Refitting a nanobody to a greasy groove on a DUF1330 domain

The target is a DUF1330 domain-containing protein from Roseobacteraceae, a member of a family named for having no assigned function. The site poses an awkward chemical problem. One wall is helical and carries M18, F21, Y25, V26 and L29. The other is built from strands and supplies A40, A43, V58 and A60. Between them lies a mostly greasy surface that rewards buried hydrophobic side chains, but its margins are polar, with Q22, T44 and Q46 offering hydrogen bonds and K30 carrying a positive charge. A binder has to fill the groove without stranding polar groups in it, and satisfy the rim as well. Structures and binding outcomes alike were computed from predicted interfaces; nobody has measured any of them.

The target's sequence: MSTQTPVFLVASLQVEDMGSFQAGYVAPLKVINDRHGVEAIVATPQLTALEGELKANVMAVLRFPSQVALDAWYADPDYLPLIEARQAATDQSVSTLVALTPMA

The binder is a nanobody, numbered here sequentially along its chain rather than by an antibody scheme. The starting sequence: QVQLVESGGGLVQPGRSLRLSCAASGYSFSNQIPAWYRQAPGKQRELVASINSEGSTYYADSVKGRFTISRDNGKNTVYLQMNSLKPEDTAVYYCNVDFFAYWGQGTQVTVSS

Structure prediction before any mutation:
């Protein structure tokens, strides 16, 4: 039996073209997320900065069942065009996707 | 617990109209960007329309001028008025409010003579 630890992806995005982001990234992403067992914990433009300068207008937390699943998701050939669509709709100087592995 | 209930689909003749509704419970649309998506059999899901908290709208080129998205924050409901329907509009229509989550049952729209 493999031991699996969930991995979380935190997206912090400055979306410059919301329509293009929704059409080119959000819409086609669902099938890929389902394929890899991705659960969206939160994804929202409703952000309140408690400290510091907020350089994003959309944040998301996605849960993957394992690091293997996240790696497969990011390398999925169907996801590769979506990387381009996301980057074209966002400011790459401040936008990040970060994987977080919970402590065991 | 968030629940989104789409309704208003049906079978209609070309040139007719339908109005779709998406009611939310356990969730507020007011600061979100609710959207309607559709998926025909064998095709990828596509964005149809979205509306932000300030009322600005986006429409796919294929529906521009025929479809109108609107929101009623007091009722936690988003609407899609679909006029001049074409057979190409046949699809399951899905409501979405948080970008990546909940892609429930949807509501079927079928346009045929």
């Amino acid at each position: 039996m493999s031991t699996q630890t969930p991995v979380f992806l935190v997206a912090s995005l400055q979306v410059e073209d919301m329509g293009s982001f929704q059409a080119g990234y959000v819409a086609p992403l669902k099938v890929i997320n389902d394929r890899h067992g991705v659960e969206a914990i939160v994804a929202t433009p409703q952000l309140t900065a408690l400290e510091g300068e907020l350089k994003a207008n959309v944040m998301a937390v996605l849960r993957f069942p394992s690091q293997v699943a996240l790696d497969a998701w990011y390398a999925d050939p169907d996801y590769l065009p979506l990387i381009e669509a996301r980057q074209a709709a966002t400011d790459q100087s401040v936008s990040t996707l970060v994987a977080l592995t919970p402590m065991a | 617990q968030v629940q989104l209930v789409e309704s208003g689909g049906g079978l209609v003749q070309p040139g007719r109209s339908l109005r779709l509704s998406c009611a939310a419970s356990g969730y507020s649309f007011s600061n979100q960007i609710p959207a309607w998506y559709r998926q025909a059999p064998g095709k990828q899901r596509e964005l149809v329309a979205s509306i932000n908290s300030e009322g600005s709208t986006y429409y796919a080129d294929s529906v521009k001028g025929r479809f109108t998205i609107s929101r009623d924050n007091g009722k936690n409901t988003v609407y899609l008025q679909m006029n001049s329907l074409k057979p190409e509009d046949t699809a399951v229509y899905y409501c979405n409010v948080d970008f990546f989550a909940y892609w429930g049952q949807g509501t079927q729209v079928t346009v045929s003579s």

In the starting model, the binder's CDR3 did most of the filling. F99 lay against M18, F21, Q22, V26, A43, T44, P45 and V58 of the target, and its neighbour F100 against Y25, V26, L29, A43 and A60. CDR1 covered the loop at P45 and Q46, CDR2 met the helix around G19 and Q22, and a few framework residues, among them Y37, R45, L47 and W103, added contacts along the helix. This design was the first incumbent.

Round 1. Two mutations were made together in CDR3, F99Y and F100W. Of the two, the incumbent and the F99Y, F100W variant, the better binder of the target is predicted to be the incumbent, by a wide margin. Both phenylalanines had been buried in the groove, and with both replaced the model no longer settled on a trustworthy placement, so there are no new contacts to read. A hydroxyl on one ring and a bulkier indole on the other may both have been unwelcome in so close a space, but the pair cannot say which mattered. The starting design remained the incumbent.

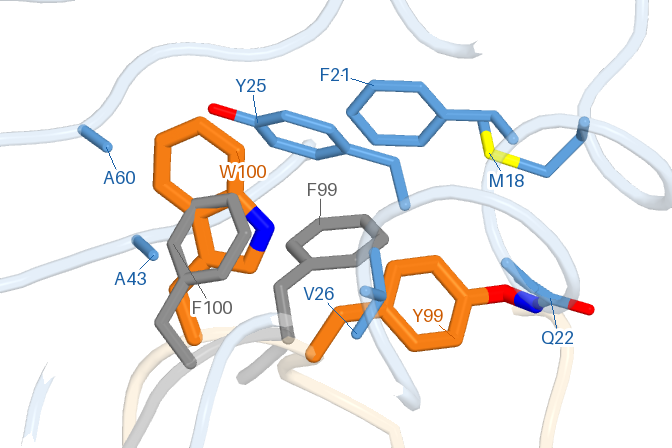
F99Y and F100W, with the old side chains in gray, the new ones in orange and the target's residues, including M18, F21, V26 and A60, in blue. In every panel, a dashed line is a polar contact in that particular model; the description keeps to bonds found in a majority of the models.

Round 2. Here F99Y was made alone. It is expected to weaken binding, and severely. F99 sat deep in the groove, touching both the helix and the strands of the target, and the tyrosine version again gave no dependable placement. Tyrosine differs from phenylalanine only by a hydroxyl, so the likely trouble is a polar group put where the surroundings are largely greasy. This single change was enough for a large predicted loss, though that leaves F100W unjudged. The incumbent stayed.

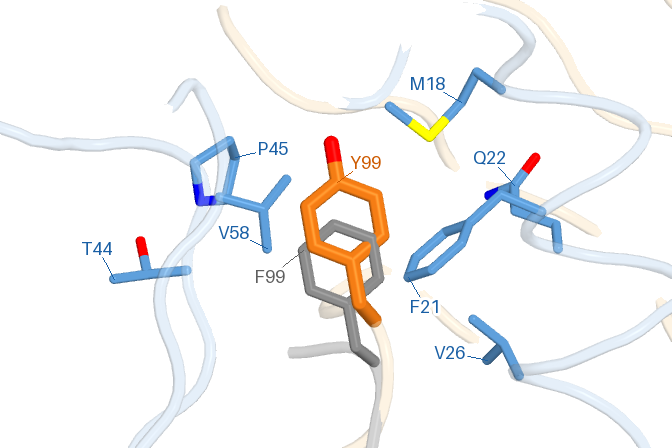
F99Y beside the target's M18, F21, Q22, V26, T44, P45 and V58.

Round 3. The same CDR3 position received F99P. According to the prediction, the F99P variant binds the target far worse than the incumbent. The broad set of contacts F99 had made, from M18 across to V58, could not be replaced by anything reliable in the model. Proline is smaller, has no aromatic ring and stiffens the backbone, so it probably cannot fill the same space. The incumbent was unchanged.

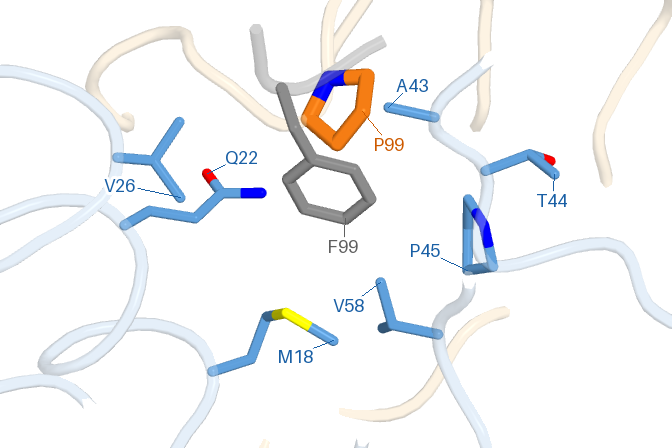
F99P beside the target's M18, Q22, V26, A43, T44, P45 and V58.

Round 4. The mutation was A35L, at the end of CDR1. The change seems to hurt, and badly, in the prediction. A35 was only just within reach of the target's Q22, so little direct contact was at stake, yet the leucine variant had no well-defined bound arrangement. The plainest inference is one of size: a small residue at the edge of the interface was exchanged for a large one that may not have had room. The starting design was kept.

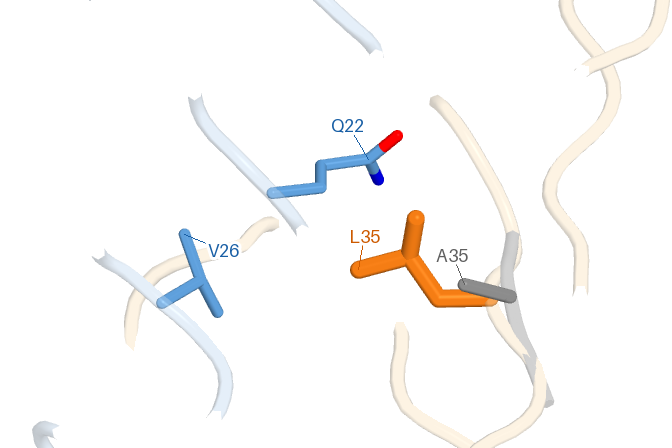
A35L, laid onto the earlier design's pose, near the target's Q22 and V26.

Round 5. Attention moved to F100 in CDR3, with F100I. Of the two, the incumbent and the F100I variant, neither is predicted to be the better binder. The phenylalanine had lain against Y25, V26, L29, A43 and A60 of the target; the isoleucine touched L29, A40 and A43 instead. Both side chains are hydrophobic, which may be why the exchange cost so little even though the contacts moved. With no gain to show, the variant was set aside and the incumbent kept its phenylalanine.

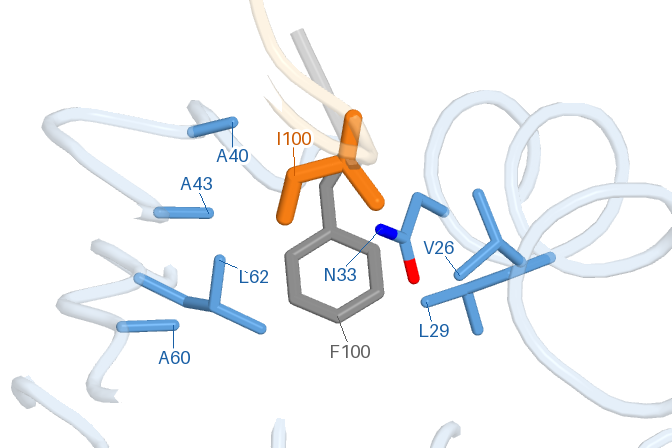
F100I near the target's V26, L29, N33, A40, A43, A60 and L62.

Round 6. In CDR2, the mutation was S50L. It is expected to weaken binding by a large amount. S50 had made a hydrogen bond to Q22 on the target's helix, and the leucine variant gave no placement firm enough to interpret. Leucine's side chain cannot hydrogen-bond and is considerably bulkier than serine's, so it is a poor partner for a glutamine. The incumbent held.

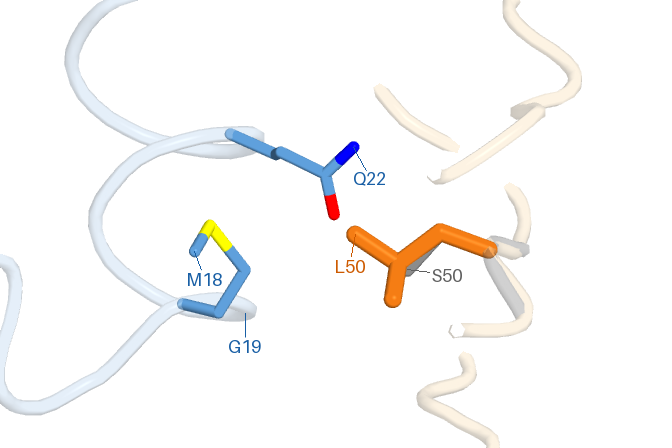
S50L, laid onto the earlier design's pose, near the target's M18, G19 and Q22.

Round 7. Also in CDR2, Y58I replaced an aromatic residue with a branched aliphatic one. According to the prediction, the Y58I variant binds the target better than the incumbent. Y58 had rested on G19 alone; I58 touched both G19 and M18, and F100 in CDR3 picked up the target's F21. A compact, fully greasy side chain probably suits the methionine better than a tyrosine with its polar hydroxyl. The variant became the new incumbent, so every later design carried I58 unless stated otherwise.

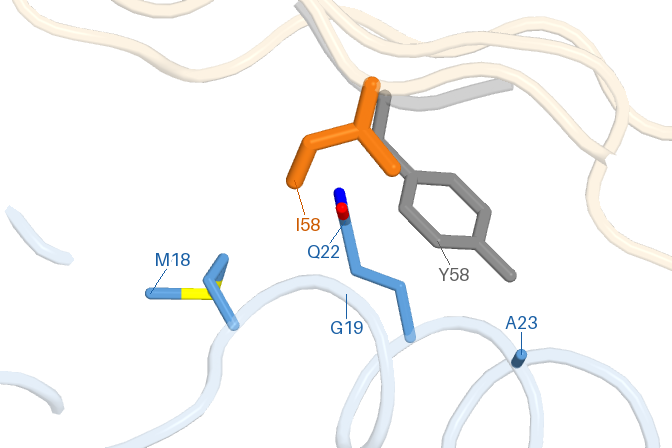
Y58I near the target's M18, G19, Q22 and A23.

Round 8. Two mutations came together, I33F in CDR1 and S53M in CDR2. The combined change seems to hurt, and by a large margin, as modelled. I33 had sat against the target's M18 and P45, but F33 was left with no more than a glancing approach to Q22, while residue 53 had no lasting contact with the target before or after. The whole binder also moved on the surface. The larger ring at 33 may have been hard to place, but the pair does not show which mutation was responsible. The Y58I design remained the incumbent.

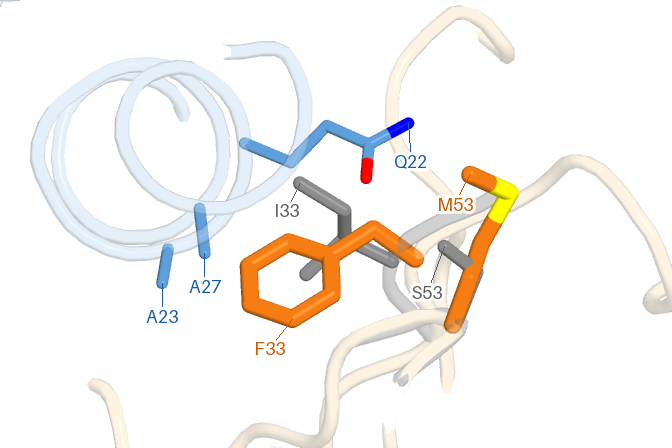
I33F and S53M, with the old binder laid onto the new pose, near the target's Q22, A23 and A27.

Round 9. This time I33F was made alone. Of the two, the incumbent and the I33F variant, the better binder of the target is predicted to be the incumbent, by a clear but not drastic margin. The phenylalanine kept the contact with M18 and lost the one with P45. It seems that the added aromatic bulk did not pay for the missing loop contact in this setting. The incumbent stayed as it was, with isoleucine at 33.

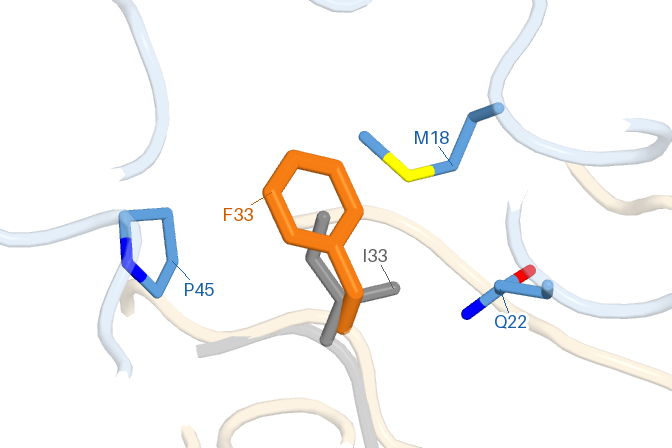
I33F near the target's M18, Q22 and P45.

Round 10. F99 in CDR3 was changed once more, to lysine: F99K. The mutation is expected to weaken binding severely. The incumbent's phenylalanine filled the space between M18, F21, V26 and V58 of the target, and the lysine variant had no convincing bound placement. Burying a positive charge among hydrophobic side chains is costly, which is reason enough to expect trouble. The incumbent was retained.

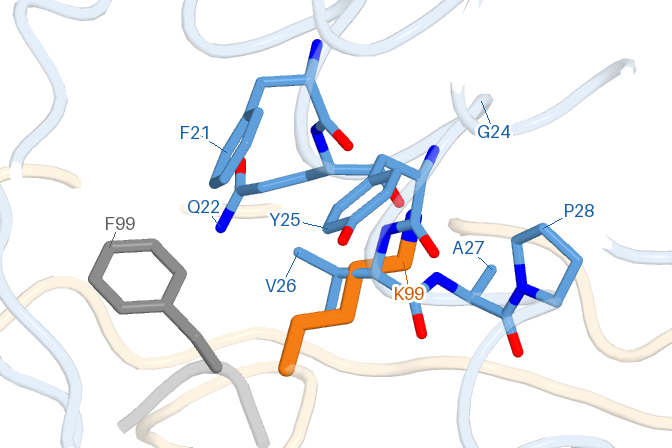
F99K, laid onto the earlier design's pose, near the target's F21, Q22, G24, Y25, V26, A27 and P28.

Round 11. S53M in CDR2 was now made by itself. According to the prediction, the S53M variant binds the target no differently from the incumbent. Neither the serine nor the methionine held any steady contact with the target, so a neutral outcome is what one would infer from a residue standing clear of the interface. The incumbent kept its serine.

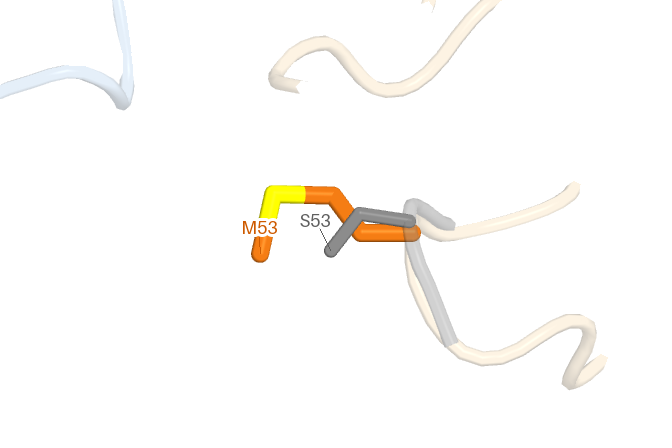
S53M, with no target residue close enough to be drawn.

Round 12. Two mutations were paired, F29I in CDR1 and D98N in CDR3. Together the changes seem to help, according to the prediction. Residue 29 had no steady contact with the target in either form. At 98, the aspartate had rested against A43 on a target strand, whereas the asparagine's side chain formed a hydrogen bond to the backbone of A43. Removing a negative charge while gaining that bond is a plausible source of the benefit, but F29I could have contributed indirectly, and the two were not separated. The new incumbent carried I29, I58 and N98.

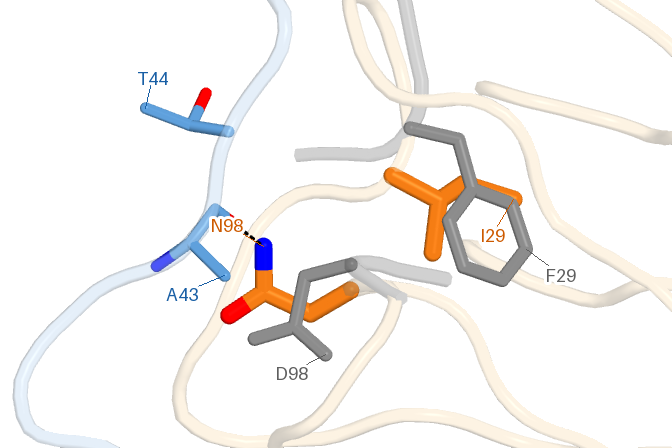
F29I and D98N, near the target's A43 and T44.

Round 13. I33F returned in CDR1, now on this altered background. Of the two, the incumbent and the I33F variant, the better binder of the target is predicted to be the variant. I33 had touched M18 and P45; F33 touched M18 and Q22. Around it, the backbone of N31 gained a hydrogen bond to Q46, F99 reached Q22 and A101 met A43, while Q32 lost its hydrogen bond to T44 and F99 let go of A43 and T44. The same mutation had been predicted to be worse in round 9, where F33 touched M18 but not Q22, so its value appears to depend on the surrounding sequence. The contacts do not reveal whether I29 or N98 made the difference. F33 joined the incumbent.

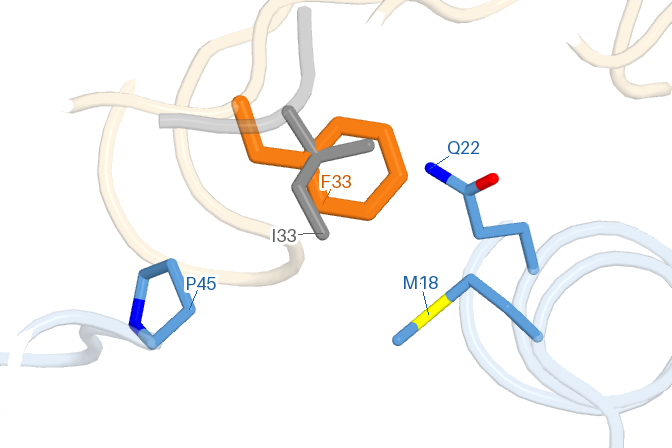
I33F near the target's M18, Q22 and P45.

Round 14. Two CDR3 mutations were combined, N98D and F100W. The pair is expected to weaken binding greatly. N98 had made a side-chain hydrogen bond to the backbone of A43 and touched T44; with aspartate, only the residue's backbone made a bond, to K30. F100 had lain against F21, Y25, V26, L29 and A60, and W100 likewise kept just a backbone hydrogen bond to K30. Contacts from I58 to M18, F99 to F21 and A101 to A43 went too, though F99 regained A43. Tryptophan's size may have kept it out of the groove, but neither mutation can be blamed individually. The incumbent stood.

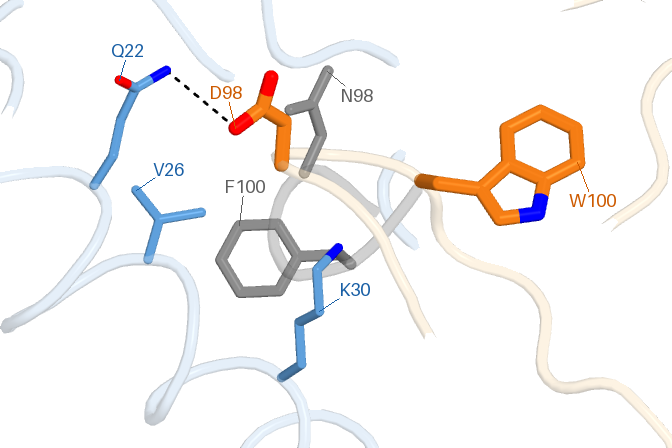
N98D and F100W, with the old binder laid onto the new pose, near the target's Q22, V26 and K30.

Round 15. N98L and F99D were introduced together in CDR3. According to the prediction, the variant binds the target far worse than the incumbent. L98 turned to V26 and L29, giving up the hydrogen bond to A43, and D99 came only marginally close to A40 and A43 where F99 had been well buried. The binder shifted, losing the N31 backbone bond to Q46 and the contacts of I58 with M18 and G19. A negative charge is unlikely to be at home in a greasy groove, although the share owed to N98L is unknown. The incumbent did not change.

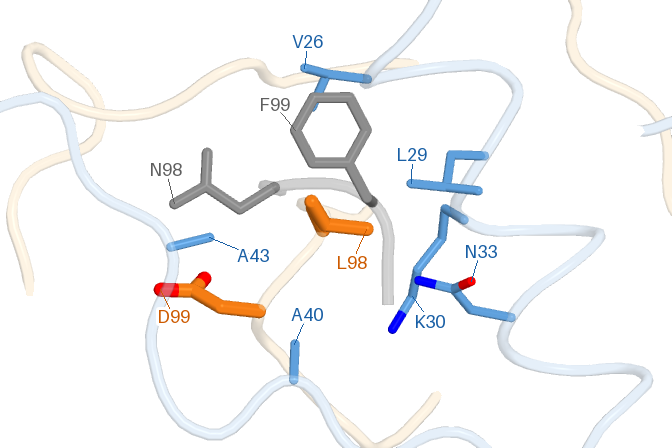
N98L and F99D, with the old binder laid onto the new pose, near the target's V26, L29, K30, N33, A40 and A43.

Round 16. At the same CDR3 position, N98F was made alone. The change seems to hurt, with a large predicted loss. The asparagine's hydrogen bond to the backbone of A43 and its contact with T44 had no reliable counterpart in the variant's model. Phenylalanine is bulky and its side chain cannot form that kind of bond, which may be why it fails here despite the greasy surroundings. The incumbent was kept.

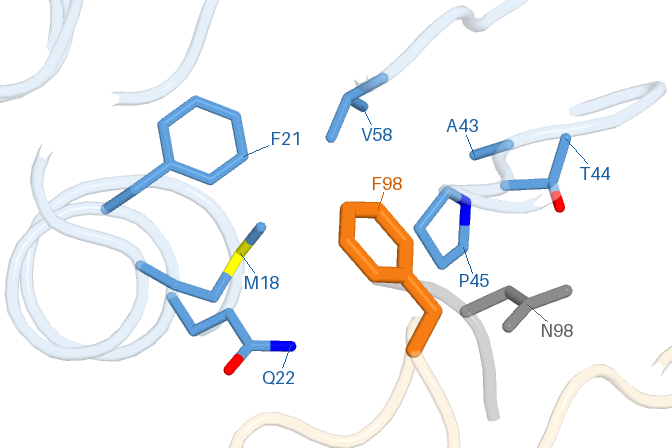
N98F near the target's M18, F21, Q22, A43, T44, P45 and V58.

Round 17. In CDR1, N31Q lengthened a side chain while keeping its amide. Of the two, the incumbent and the N31Q variant, the better binder of the target is predicted to be the incumbent, by far. Q31 still touched Q46, but the backbone hydrogen bond to that residue was gone. F33 traded Q22 for P45, and F99 traded Q22 for A43 and T44. The extra length may have disturbed the local fit, yet these modest exchanges do not fully account for so large a drop. The incumbent remained.

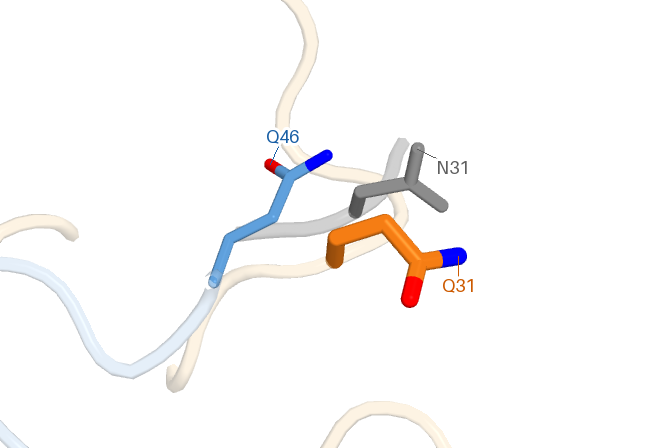
N31Q near the target's Q46.

Round 18. CDR3 received F99V and A101Y together. The pair is expected to weaken binding by a wide margin. V99 kept M18 and V58, gained A43 and T44 and formed a backbone-to-backbone hydrogen bond with A43, but lost F21, Q22, V26 and P45. A101 had touched only A43; Y101 reached K30, A40 and N33, with a hydrogen bond to N33. The binder as a whole adopted a different placement. Valine is probably too small to fill the space left by phenylalanine, though the tyrosine's part cannot be separated. The incumbent carried on.

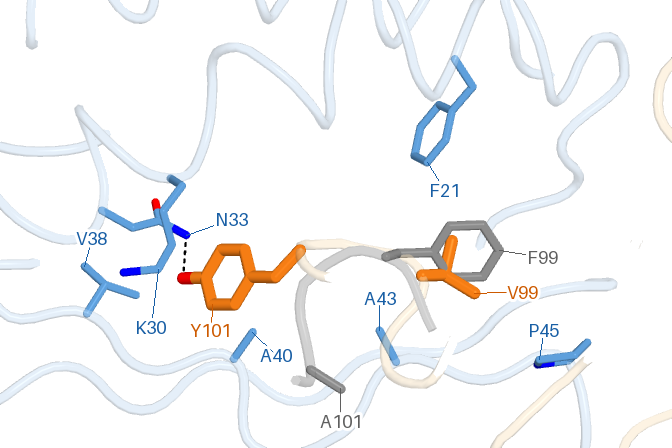
F99V and A101Y near the target's F21, K30, N33, V38, A40, A43 and P45.

Round 19. The mutation was Q32M, in CDR1. According to the prediction, the Q32M variant binds the target worse than the incumbent, by a plain but not large margin. Q32 had only skimmed T44 and Q46, while M32 lay against P45 and Q46. Elsewhere, F33 gained P45 and a backbone hydrogen bond to Q22 but lost its packing there, F100 gained A43, the N31 backbone bond to Q46 disappeared and I58 left M18. A greasy side chain may be less suited to this polar rim, though with contacts both won and lost the explanation is incomplete. The incumbent was unchanged.

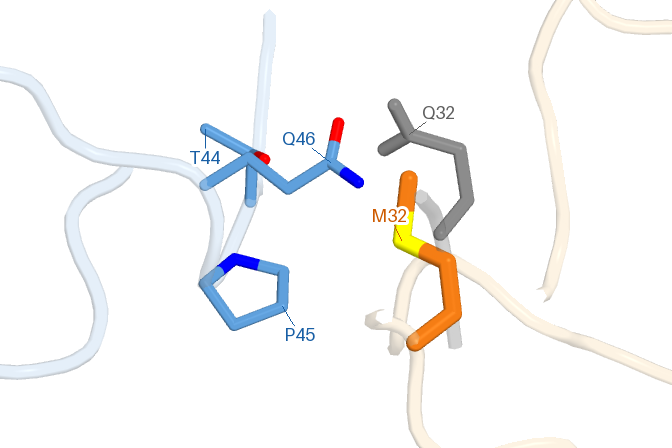
Q32M near the target's T44, P45 and Q46.

The best design of the run was therefore the one reached in round 13, carrying F29I, I33F, Y58I and D98N. It is predicted to bind far better than the starting design, and its modelled interface is a confident one. Its sequence: QVQLVESGGGLVQPGRSLRLSCAASGYSISNQFPAWYRQAPGKQRELVASINSEGSTIYADSVKGRFTISRDNGKNTVYLQMNSLKPEDTAVYYCNVNFFAYWGQGTQVTVSS

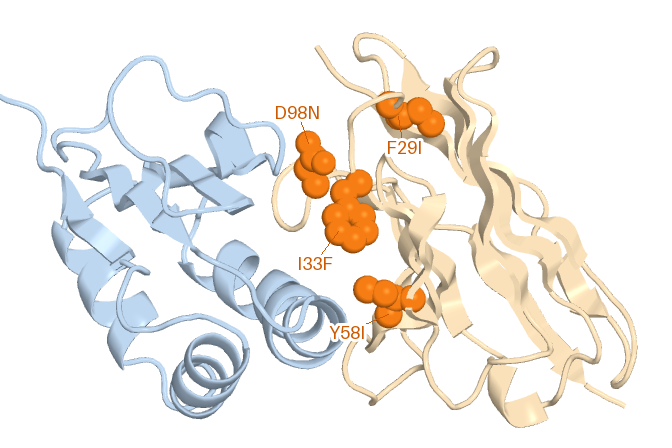
The whole final complex, with the target in pale blue, the binder in pale orange and the side chains that differ from the start shown as orange spheres.

What the predictions favor at this target is a hydrophobic core with a carefully matched polar edge. The centre belongs to F99 of the binder, set among M18, F21, V26 and V58. Tyrosine, proline and lysine each brought a large predicted loss there on their own, and valine and aspartate did so in company with other mutations, so a plain phenylalanine is the side chain to keep. Next to it, position 100 wants something greasy. Phenylalanine and isoleucine came out alike in the starting background, while tryptophan appeared only in losing pairs and remains suspect rather than condemned.

Against the helix, isoleucine at 58 is favored over tyrosine, touching M18 as well as G19. Phenylalanine at 33 is favored too, but only in the background that already held I29 and N98; before that, isoleucine was preferred. Small residues matter beside them: serine at 50, bonded to Q22, and alanine at 35 should not be enlarged to leucine.

At the polar edge, asparagine at 98 can bond to the backbone of A43. Phenylalanine there was predicted to be much worse, while the evidence on aspartate and leucine is tangled with partner mutations. Asparagine at 31 is preferred to the longer glutamine, and glutamine at 32 to methionine. Position 53 seems indifferent, at least between serine and methionine. The things to avoid, then, are charge or an added hydroxyl at the centre of the groove, extra bulk where the fit is close, and greasy replacements for the polar residues that meet the rim.